Changing a nanobody at the surface of a TfoX domain

The surface this nanobody covers is made of short strands, the loops around them and part of a helix. It belongs to a bacterial TfoX N-terminal domain-containing protein. All structures and outcomes here are computed predictions, not laboratory measurements.

Target sequence: MDAADRLAALADALAGEPGVTPPDTSGPRRFGSRALKVDGAAFAMVVRGALVLTLPADRVAGLLADGRGGPFGGRGRPYREWVALADGEPDTDLPLAREALAFTRTRRGAVP

Starting nanobody: EVQLVESGGGLVQAGGSLRLSCAASGFDGSILQTDWYRQAPGKQRVVVASINFDGIIEYSNSVKGRFTISRDNAKNTVYLQMNSLKPEDTAVYYCAALIFLPRTGTLYEYWGQGTQVTVSS

The two are predicted to dock like this:
Amino acid sequence: MDAADRLAALADALAGEPGVTPPDTSGPRRFGSRALKVDGAAFAMVVRGALVLTLPADRVAGLLADGRGGPFGGRGRPYREWVALADGEPDTDLPLAREALAFTRTRRGAVP
Amino acid sequence: EVQLVESGGGLVQAGGSLRLSCAASGFDGSILQTDWYRQAPGKQRVVVASINFDGIIEYSNSVKGRFTISRDNAKNTVYLQMNSLKPEDTAVYYCAALIFLPRTGTLYEYWGQGTQVTVSS
Repeated sequence: MDAADRLAALADALAGEPGVTPPDTSGPRRFGSRALKVDGAAFAMVVRGALVLTLPADRVAGLLADGRGGPFGGRGRPYREWVALADGEPDTDLPLAREALAFTRTRRGAVP
Repeated sequence: EVQLVESGGGLVQAGGSLRLSCAASGFDGSILQTDWYRQAPGKQRVVVASINFDGIIEYSNSVKGRFTISRDNAKNTVYLQMNSLKPEDTAVYYCAALIFLPRTGTLYEYWGQGTQVTVSS
């Protein structure tokens, strides 16, 4: 199951959550890969063929230490609250995405 | 505050060209992805072109070979060069950007107000 299929499964599972908007599906599936968002803030997305989530920094550090993901971010500057999940672990995707959703909801207090 | 401003729309005859601009301002961060969408009258908004921070570019099949997306990082501006325009390209064109805001650690999606493109036969 590639990262785009994993993100689509998360979008289906979380479709009923208040404020969640799915990735854009207006074009062909392989085109226009977009973020799964809550009130405009991304919490899951596909980048360079990896499923990437936002989680608290200590949670990200744990996933990196356990070999369950790799760093994600700009060149030379990984984002401390973002992780690229390892391939072949789809059973953990939904629980982690629920953590990412909850985390994103709590940190948006300064948004307009 | 973050703003995306589209410009370059207008009326053009079929076969003509237009260049759209999407200028981003008002943030201290980085743009991870910029997309061009369009919405024709009575239709759903659809993505037509995208560029990410690594320079990976994708086009919808309906515009591939006719439209070119490009980026000027010094100006935080993304362009859409539209050649060989057809009446079915008539739409409001929107840019959307996924922007990382280091103060909050958030990737947030911003939208412009749109620019009208009308292609006459």

Numbering runs sequentially along each chain, not by an antibody scheme. At the start, the binder's third binding loop, CDR3, pairs with the backbone of target Gly40 and Ala42. CDR1 touches target Phe72, CDR2 meets target Phe31 and Arg48, and the framework rests against target Asp24 and Ser26. Every change is in the binder, and each design is compared with the working design, the best so far.

Problem: In CDR3, Leu107 lies against target Met45 and Trp82 and pairs with the backbone of Ala42. Is L107F a change I'd regret ordering?

Solution: No, predicted binding improves, and L107F enters the working design. Phe107 keeps those contacts and adds target Phe72 and Tyr79, while binder Leu32 moves from target Phe72 to Met45. The larger ring probably fills this aromatic patch more fully than leucine does.

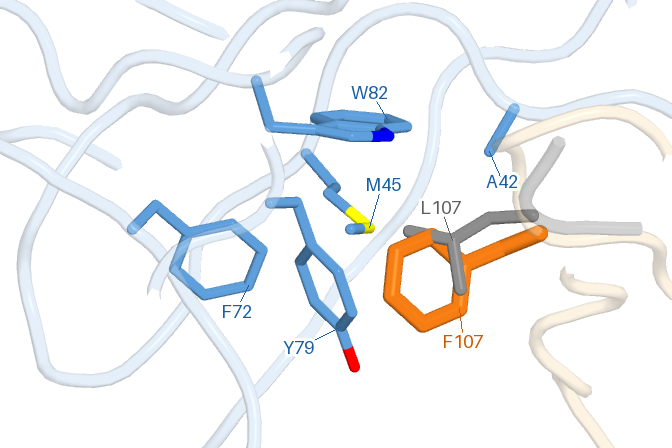
L107F beside target Ala42, Met45, Phe72, Tyr79 and Trp82, with the old side chain gray, the new one orange and the target's residues blue. Each close-up shows one of several predicted models, with close polar atoms joined by dashes; the text counts only contacts that most of the models share.

Problem: Gly105 in CDR3 hydrogen-bonds through its backbone to target Trp82 and Arg107. After G105E, how well does this binder bind?

Solution: Better than before, by prediction, so G105E is kept. Glu105 loses the Arg107 bond but retains the one to Trp82, leans on target Tyr79 and hydrogen-bonds to the backbone of Arg80 and Glu81. These additions seem to outweigh the nearby negative charge of target Glu81.

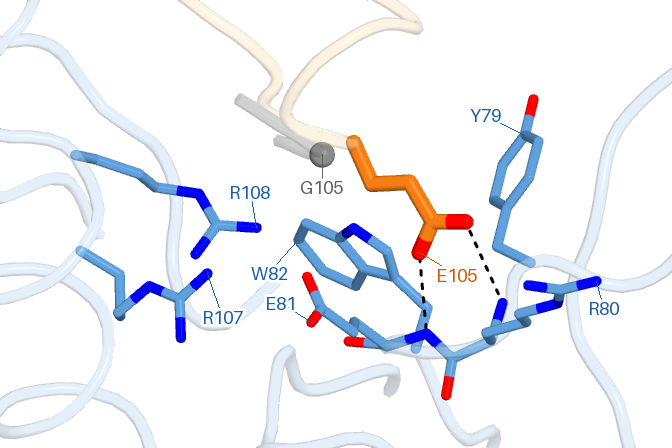
G105E with target Tyr79, Arg80, Glu81, Trp82 and Arg107.

Problem: Tyr108 in CDR3 covers target Gly40, Ala41 and Val111. If the binder carried Y108H, would binding get stronger?

Solution: No, it is predicted to weaken, and the working design stands. His108 keeps target Ala41 and hydrogen-bonds to Arg108, but leaves Gly40 and Val111. In this setting, the new bond apparently cannot repay the lost packing.

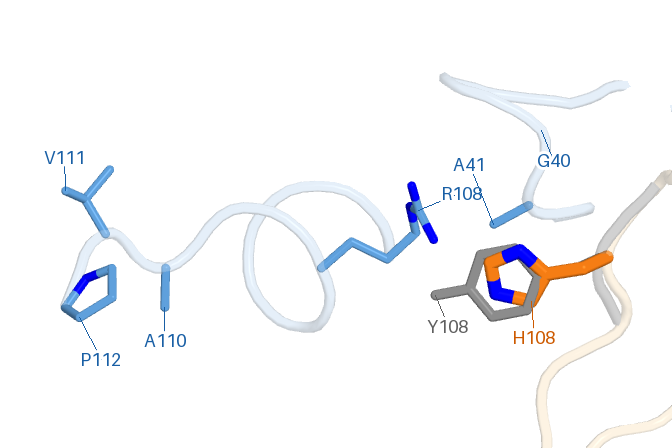
Y108H with target Gly40, Ala41, Arg108 and Val111.

Problem: Thr106 in CDR3 touches target Ala41, while binder Tyr108 covers target Gly40, Ala41 and Val111. Can you tell me how binding shifts, if at all, with T106I and Y108H together?

Solution: Predicted binding shifts upward, and both changes are carried forward. Ile106 nestles against target Arg107 and Val111. His108 now holds the tyrosine's packing partners and hydrogen-bonds to the backbone of target Asp39, and binder Tyr110 gains a bond to the backbone of target Pro112. Since Y108H alone does worse, isoleucine appears to make the difference, perhaps by seating the loop through nonpolar contact.

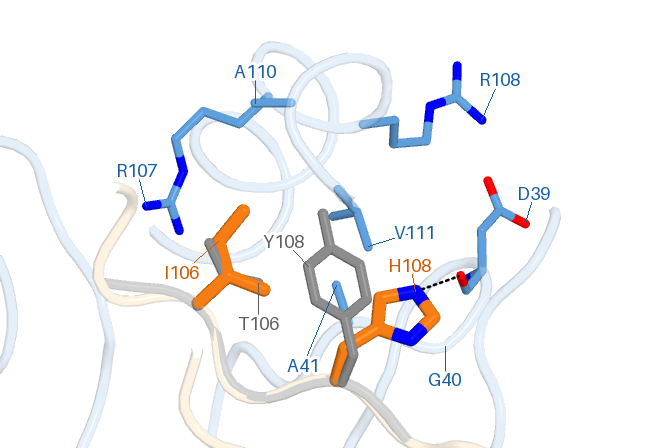
T106I and Y108H with target Asp39, Gly40, Ala41, Arg107 and Val111.

Problem: Glu58 in CDR2 touches target Phe31, and Glu109 in CDR3 forms a salt bridge with target Lys37 and pairs with the Gly40 backbone. Would E58G with E109S tighten or loosen the grip?

Solution: Neither, the prediction suggests, so the pair is set aside. Gly58 only grazes target Phe31. Ser109 loses the salt bridge but keeps the backbone pairing and adds a side-chain bond to target Gly40, which may compensate.

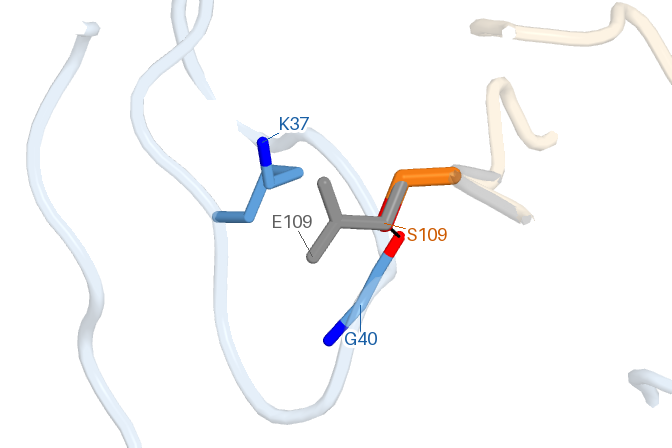
E109S with target Lys37 and Gly40.

Problem: Gln33 in CDR1 hydrogen-bonds to the backbone of target Gly32, and binder Glu58 rests on target Phe31. Does Q33E with E58G enhance binding?

Solution: No, computed binding is essentially unaltered, and the working design stays. Glu33 touches target Gly32 without the hydrogen bond, and Gly58 has little contact with target Phe31. Neither original interaction seems decisive.

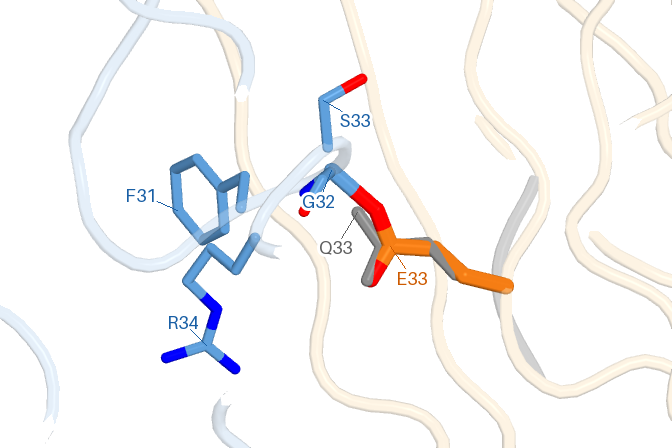
Q33E with target Phe31, Gly32, Ser33 and Arg34.

Problem: Ser50 in CDR2 touches target Phe31, and binder Phe107 sits among target Met45, Phe72, Tyr79 and Trp82. Would I regret ordering S50F with F107H?

Solution: Probably; predicted binding gets far worse, and both are dropped. Phe50 spreads over target Phe31, Gly32 and Arg34, but His107 loses target Phe72 and Tyr79. Hydrogen bonds to target Asp39 and Pro112 also disappear. A smaller, more polar ring may suit the aromatic patch poorly, though the bulk at position 50 could share the blame.

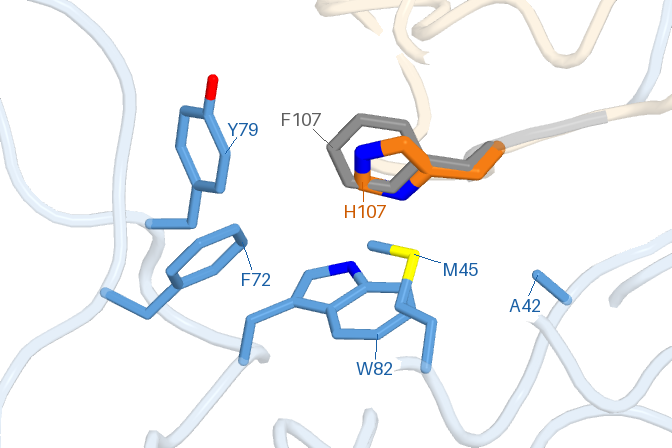
F107H with target Ala42, Met45, Phe72, Tyr79 and Trp82.

Problem: Binder Glu105 holds the backbone of target Arg80 and Glu81, and binder Phe107 fills the aromatic patch. After E105M and F107Q, how well does the nanobody bind?

Solution: Far less well, as modelled, so neither is kept. No reliable bound arrangement emerges to inspect. Methionine cannot copy glutamate's hydrogen bonds and glutamine lacks an aromatic ring, so either change could be responsible.

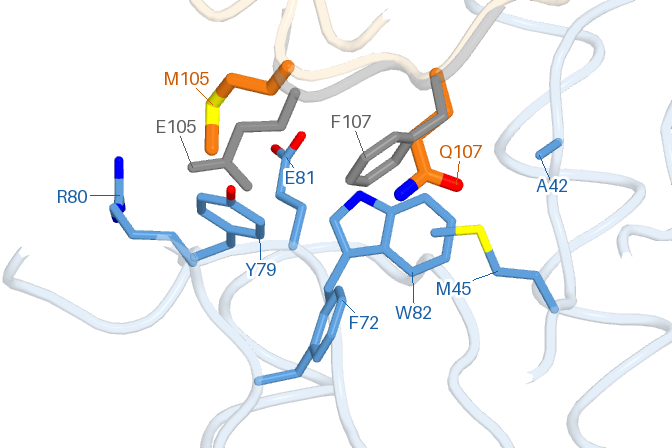
E105M and F107Q laid onto the working design's pose, with target Met45, Phe72, Tyr79, Arg80, Glu81 and Trp82.

Problem: Leu101 in CDR3 rests on target Pro112. If the binder carried L101Y, would it bind more strongly?

Solution: No, binding is expected to stay about the same, and leucine remains. Tyr101 adds target Val111, and the binder shifts, with CDR1 gaining target Arg30 and Phe31 but leaving Gly32 and Met45. The gains and losses may cancel.

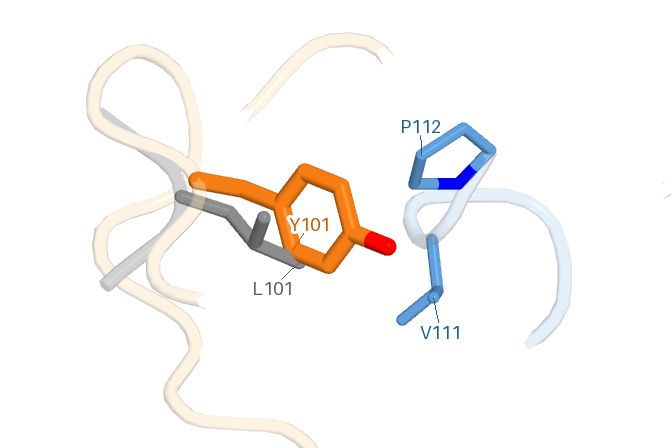
L101Y with target Val111 and Pro112.

Problem: Thr104 in CDR3 touches target Ala110 and bonds through its backbone to target Arg107. How does binding shift, if at all, with T104V?

Solution: It hardly shifts in the prediction, so threonine stays. The similarly shaped valine preserves both contacts, suggesting that the hydroxyl contributes little.

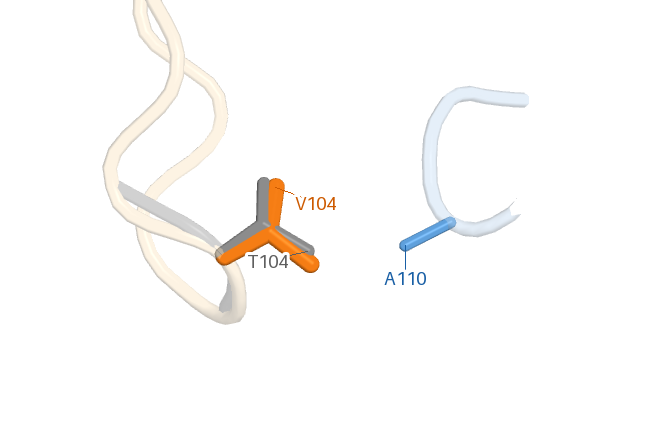
T104V with target Ala110.

Problem: Binder Ser50 lies against target Phe31. Would S50K tighten or loosen the grip?

Solution: Likely neither, as computed, and serine is retained. Lys50 trades that contact for a salt bridge with target Asp24, but also approaches the target's positive Arg34. Attraction and repulsion plausibly balance.

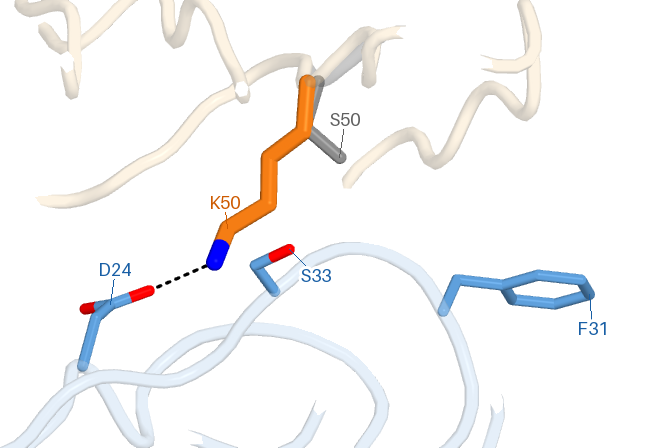
S50K with target Asp24, Phe31 and Ser33.

Problem: Asp54 in CDR2 forms a salt bridge with target Arg48. Does D54E enhance binding?

Solution: No, predicted binding is about the same, and aspartate stays. The longer Glu54 lies against target Arg48 without the bridge, while binder Glu58 gains a bond to the backbone of target Phe31. The bridge itself appears replaceable.

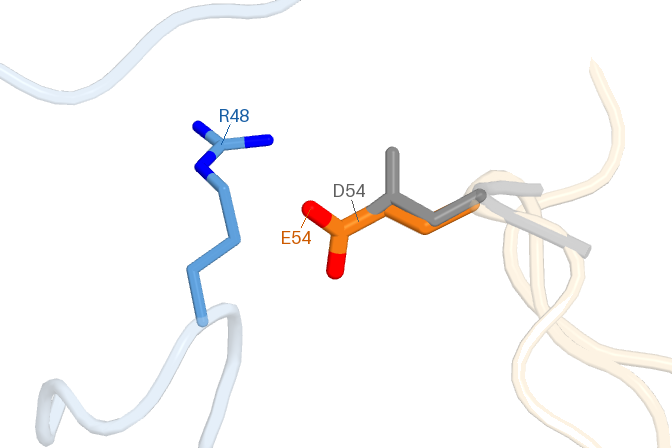
D54E with target Arg48.

Problem: Binder Asp54 pairs with target Arg48, while Tyr59, also in CDR2, just brushes target Phe31. Is D54K with Y59M an order I'd regret?

Solution: Probably; modelled binding gets worse, and the pair is discarded. Lys54 puts a positive charge against target Arg48, and Met59 remains at the fringe. Repulsion is the likelier cause, although neither change is tested alone.

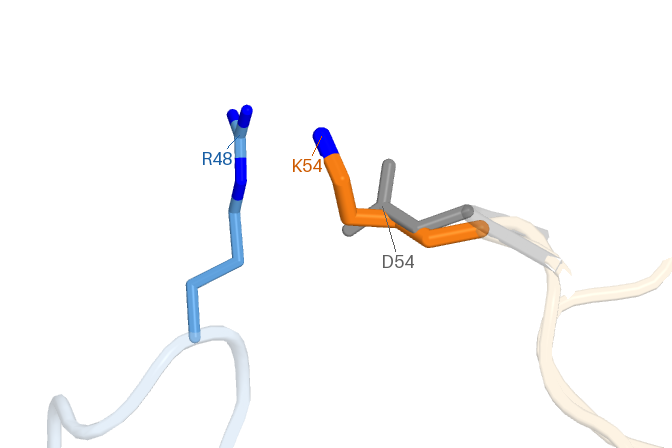
D54K with target Arg48.

Problem: Binder Glu109 has a salt bridge to target Lys37 and backbone pairing with Gly40. After E109Q, how well does this binder bind?

Solution: About as well as before, by prediction, so glutamate remains. Gln109 loses the bridge but still touches target Lys37 and pairs with Gly40. As with serine, the backbone seems to matter more here than the charge.

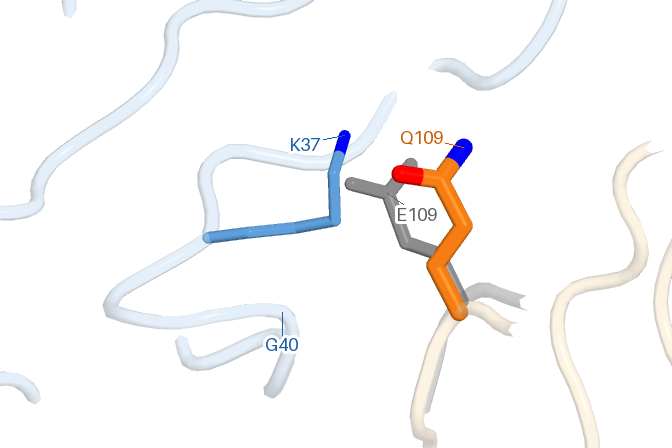
E109Q with target Lys37 and Gly40.

Problem: In CDR3, Ile106 sits against target Arg107 and Val111, and Tyr110 hydrogen-bonds to the backbone of target Pro112. With I106F and Y110L, would binding get stronger?

Solution: No, it is predicted to weaken sharply, and both are left out. The binder cannot be placed with confidence, so contacts offer no explanation. Phenylalanine may be too bulky, and leucine lacks tyrosine's hydroxyl, but their effects cannot be separated.

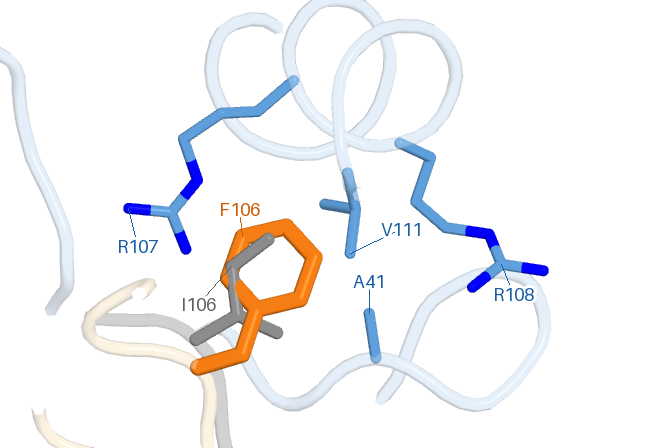
I106F with target Ala41, Arg107, Arg108 and Val111.

Problem: Binder Ile106 offers a nonpolar surface to target Arg107 and Val111. Could you tell me how binding shifts, if at all, with I106D?

Solution: Computed binding shifts far downward, and isoleucine stays. The predicted complex is too uncertain to read. Even with an arginine nearby, a short, charged side chain probably suits this spot poorly, since it is costly to pull out of water and offers little packing.

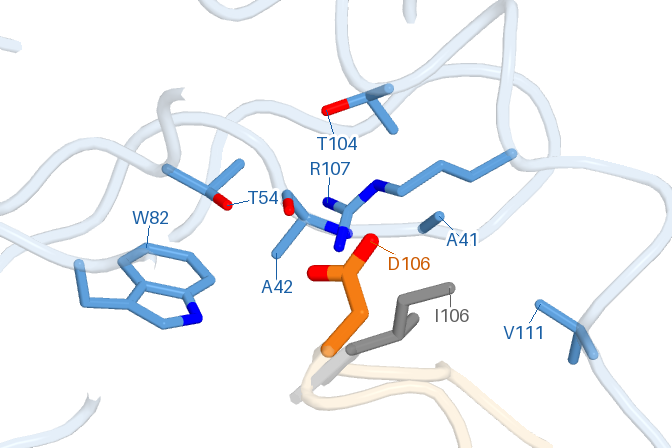
I106D laid onto the working design's pose, with target Ala41, Ala42, Trp82, Arg107 and Val111.

Problem: Leu32 in CDR1 touches target Met45, and binder Glu58 touches target Phe31. Would L32F with E58G tighten or loosen the grip?

Solution: Tighten it, according to the prediction, and both join the working design. Phe32 settles on target Val47 instead of Met45, while Gly58 all but leaves target Phe31. E58G appears in two earlier pairs with little effect, which hints that the ring's hydrophobic contact helps, but no design isolates it.

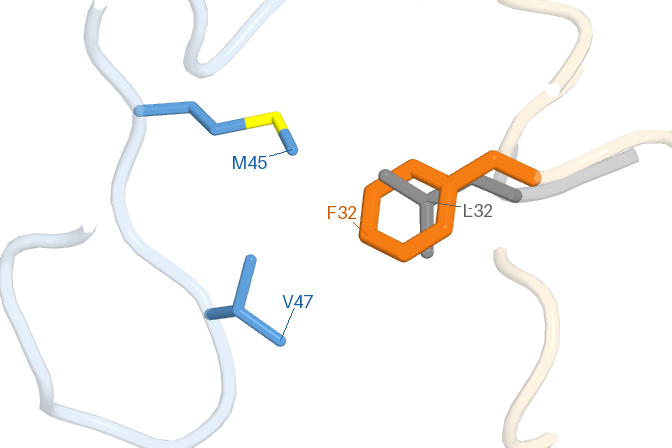
L32F with target Met45 and Val47.

Problem: Binder Phe32 rests on target Val47, and Phe100 in CDR3 on target Tyr79. Does F32W with F100M enhance binding?

Solution: No, it reduces predicted binding, and both phenylalanines stay. Trp32 adds target Phe72 and Met100 still meets target Tyr79, but binder Phe53 leaves target Val47 and Arg48, and binder Thr104 loses its bond to target Arg107. Tryptophan may crowd its neighbours, or methionine may be a poor substitute for ring-to-ring contact.

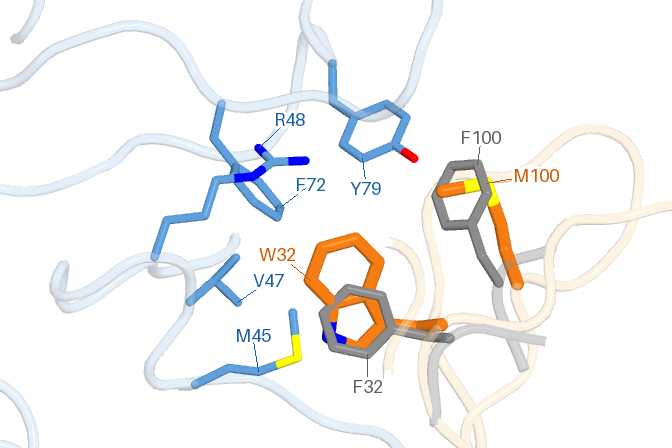
F32W and F100M with target Met45, Val47, Arg48, Phe72 and Tyr79.

Problem: Binder Glu105 reaches target Tyr79 and the backbone of Arg80 and Glu81, while binder Ile106 meets target Arg107 and Val111. Would I regret ordering E105D with I106N?

Solution: Probably; predicted binding gets much worse, and neither is adopted. Asp105 loses those contacts yet stays near the negative charge of target Glu81. Asn106 bonds to the backbone of target Ala42 but leaves Val111, and the neighbouring loop residues lose contacts with target Asp39 and Gly40. Shorter reach and reduced nonpolar packing may both contribute.

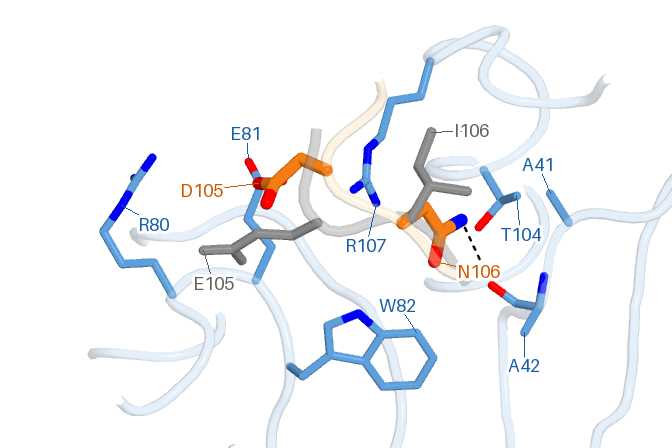
E105D and I106N with target Ala42, Arg80, Glu81, Trp82 and Arg107.

The best design overall carries L32F, E58G, G105E, T106I, L107F and Y108H. It is predicted to bind far better than the starting nanobody, with a confidently modelled interface.

Final sequence: EVQLVESGGGLVQAGGSLRLSCAASGFDGSIFQTDWYRQAPGKQRVVVASINFDGIIGYSNSVKGRFTISRDNAKNTVYLQMNSLKPEDTAVYYCAALIFLPRTEIFHEYWGQGTQVTVSS

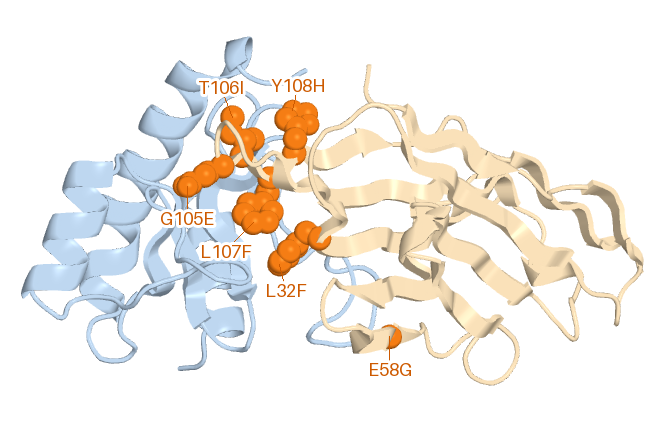
The whole final complex, with the target pale blue, the binder pale orange and the side chains that differ from the start as orange spheres.

The predictions favor an interface centred on binder positions 105 to 109, with backbone pairing to target Gly40 and Ala42. They favor glutamate at 105, long enough to reach the backbone of target Arg80 and Glu81; a branched, nonpolar isoleucine at 106, against target Arg107 and Val111; and phenylalanine at 107, among target Met45, Phe72, Tyr79 and Trp82. Histidine at 108 is favored only alongside binder Ile106, and phenylalanine at 32, on target Val47, is favored together with glycine at 58.

The single changes tried at binder positions 50, 54, 101, 104 and 109 leave predicted binding about level, even when a salt bridge comes or goes. The clearest thing to avoid is aspartate at 106. On the less direct evidence of paired changes, the predictions also discourage polar residues at 107, phenylalanine or asparagine at 106, aspartate or methionine at 105, tryptophan at 32 with methionine at 100, and a positive charge at 54 facing target Arg48.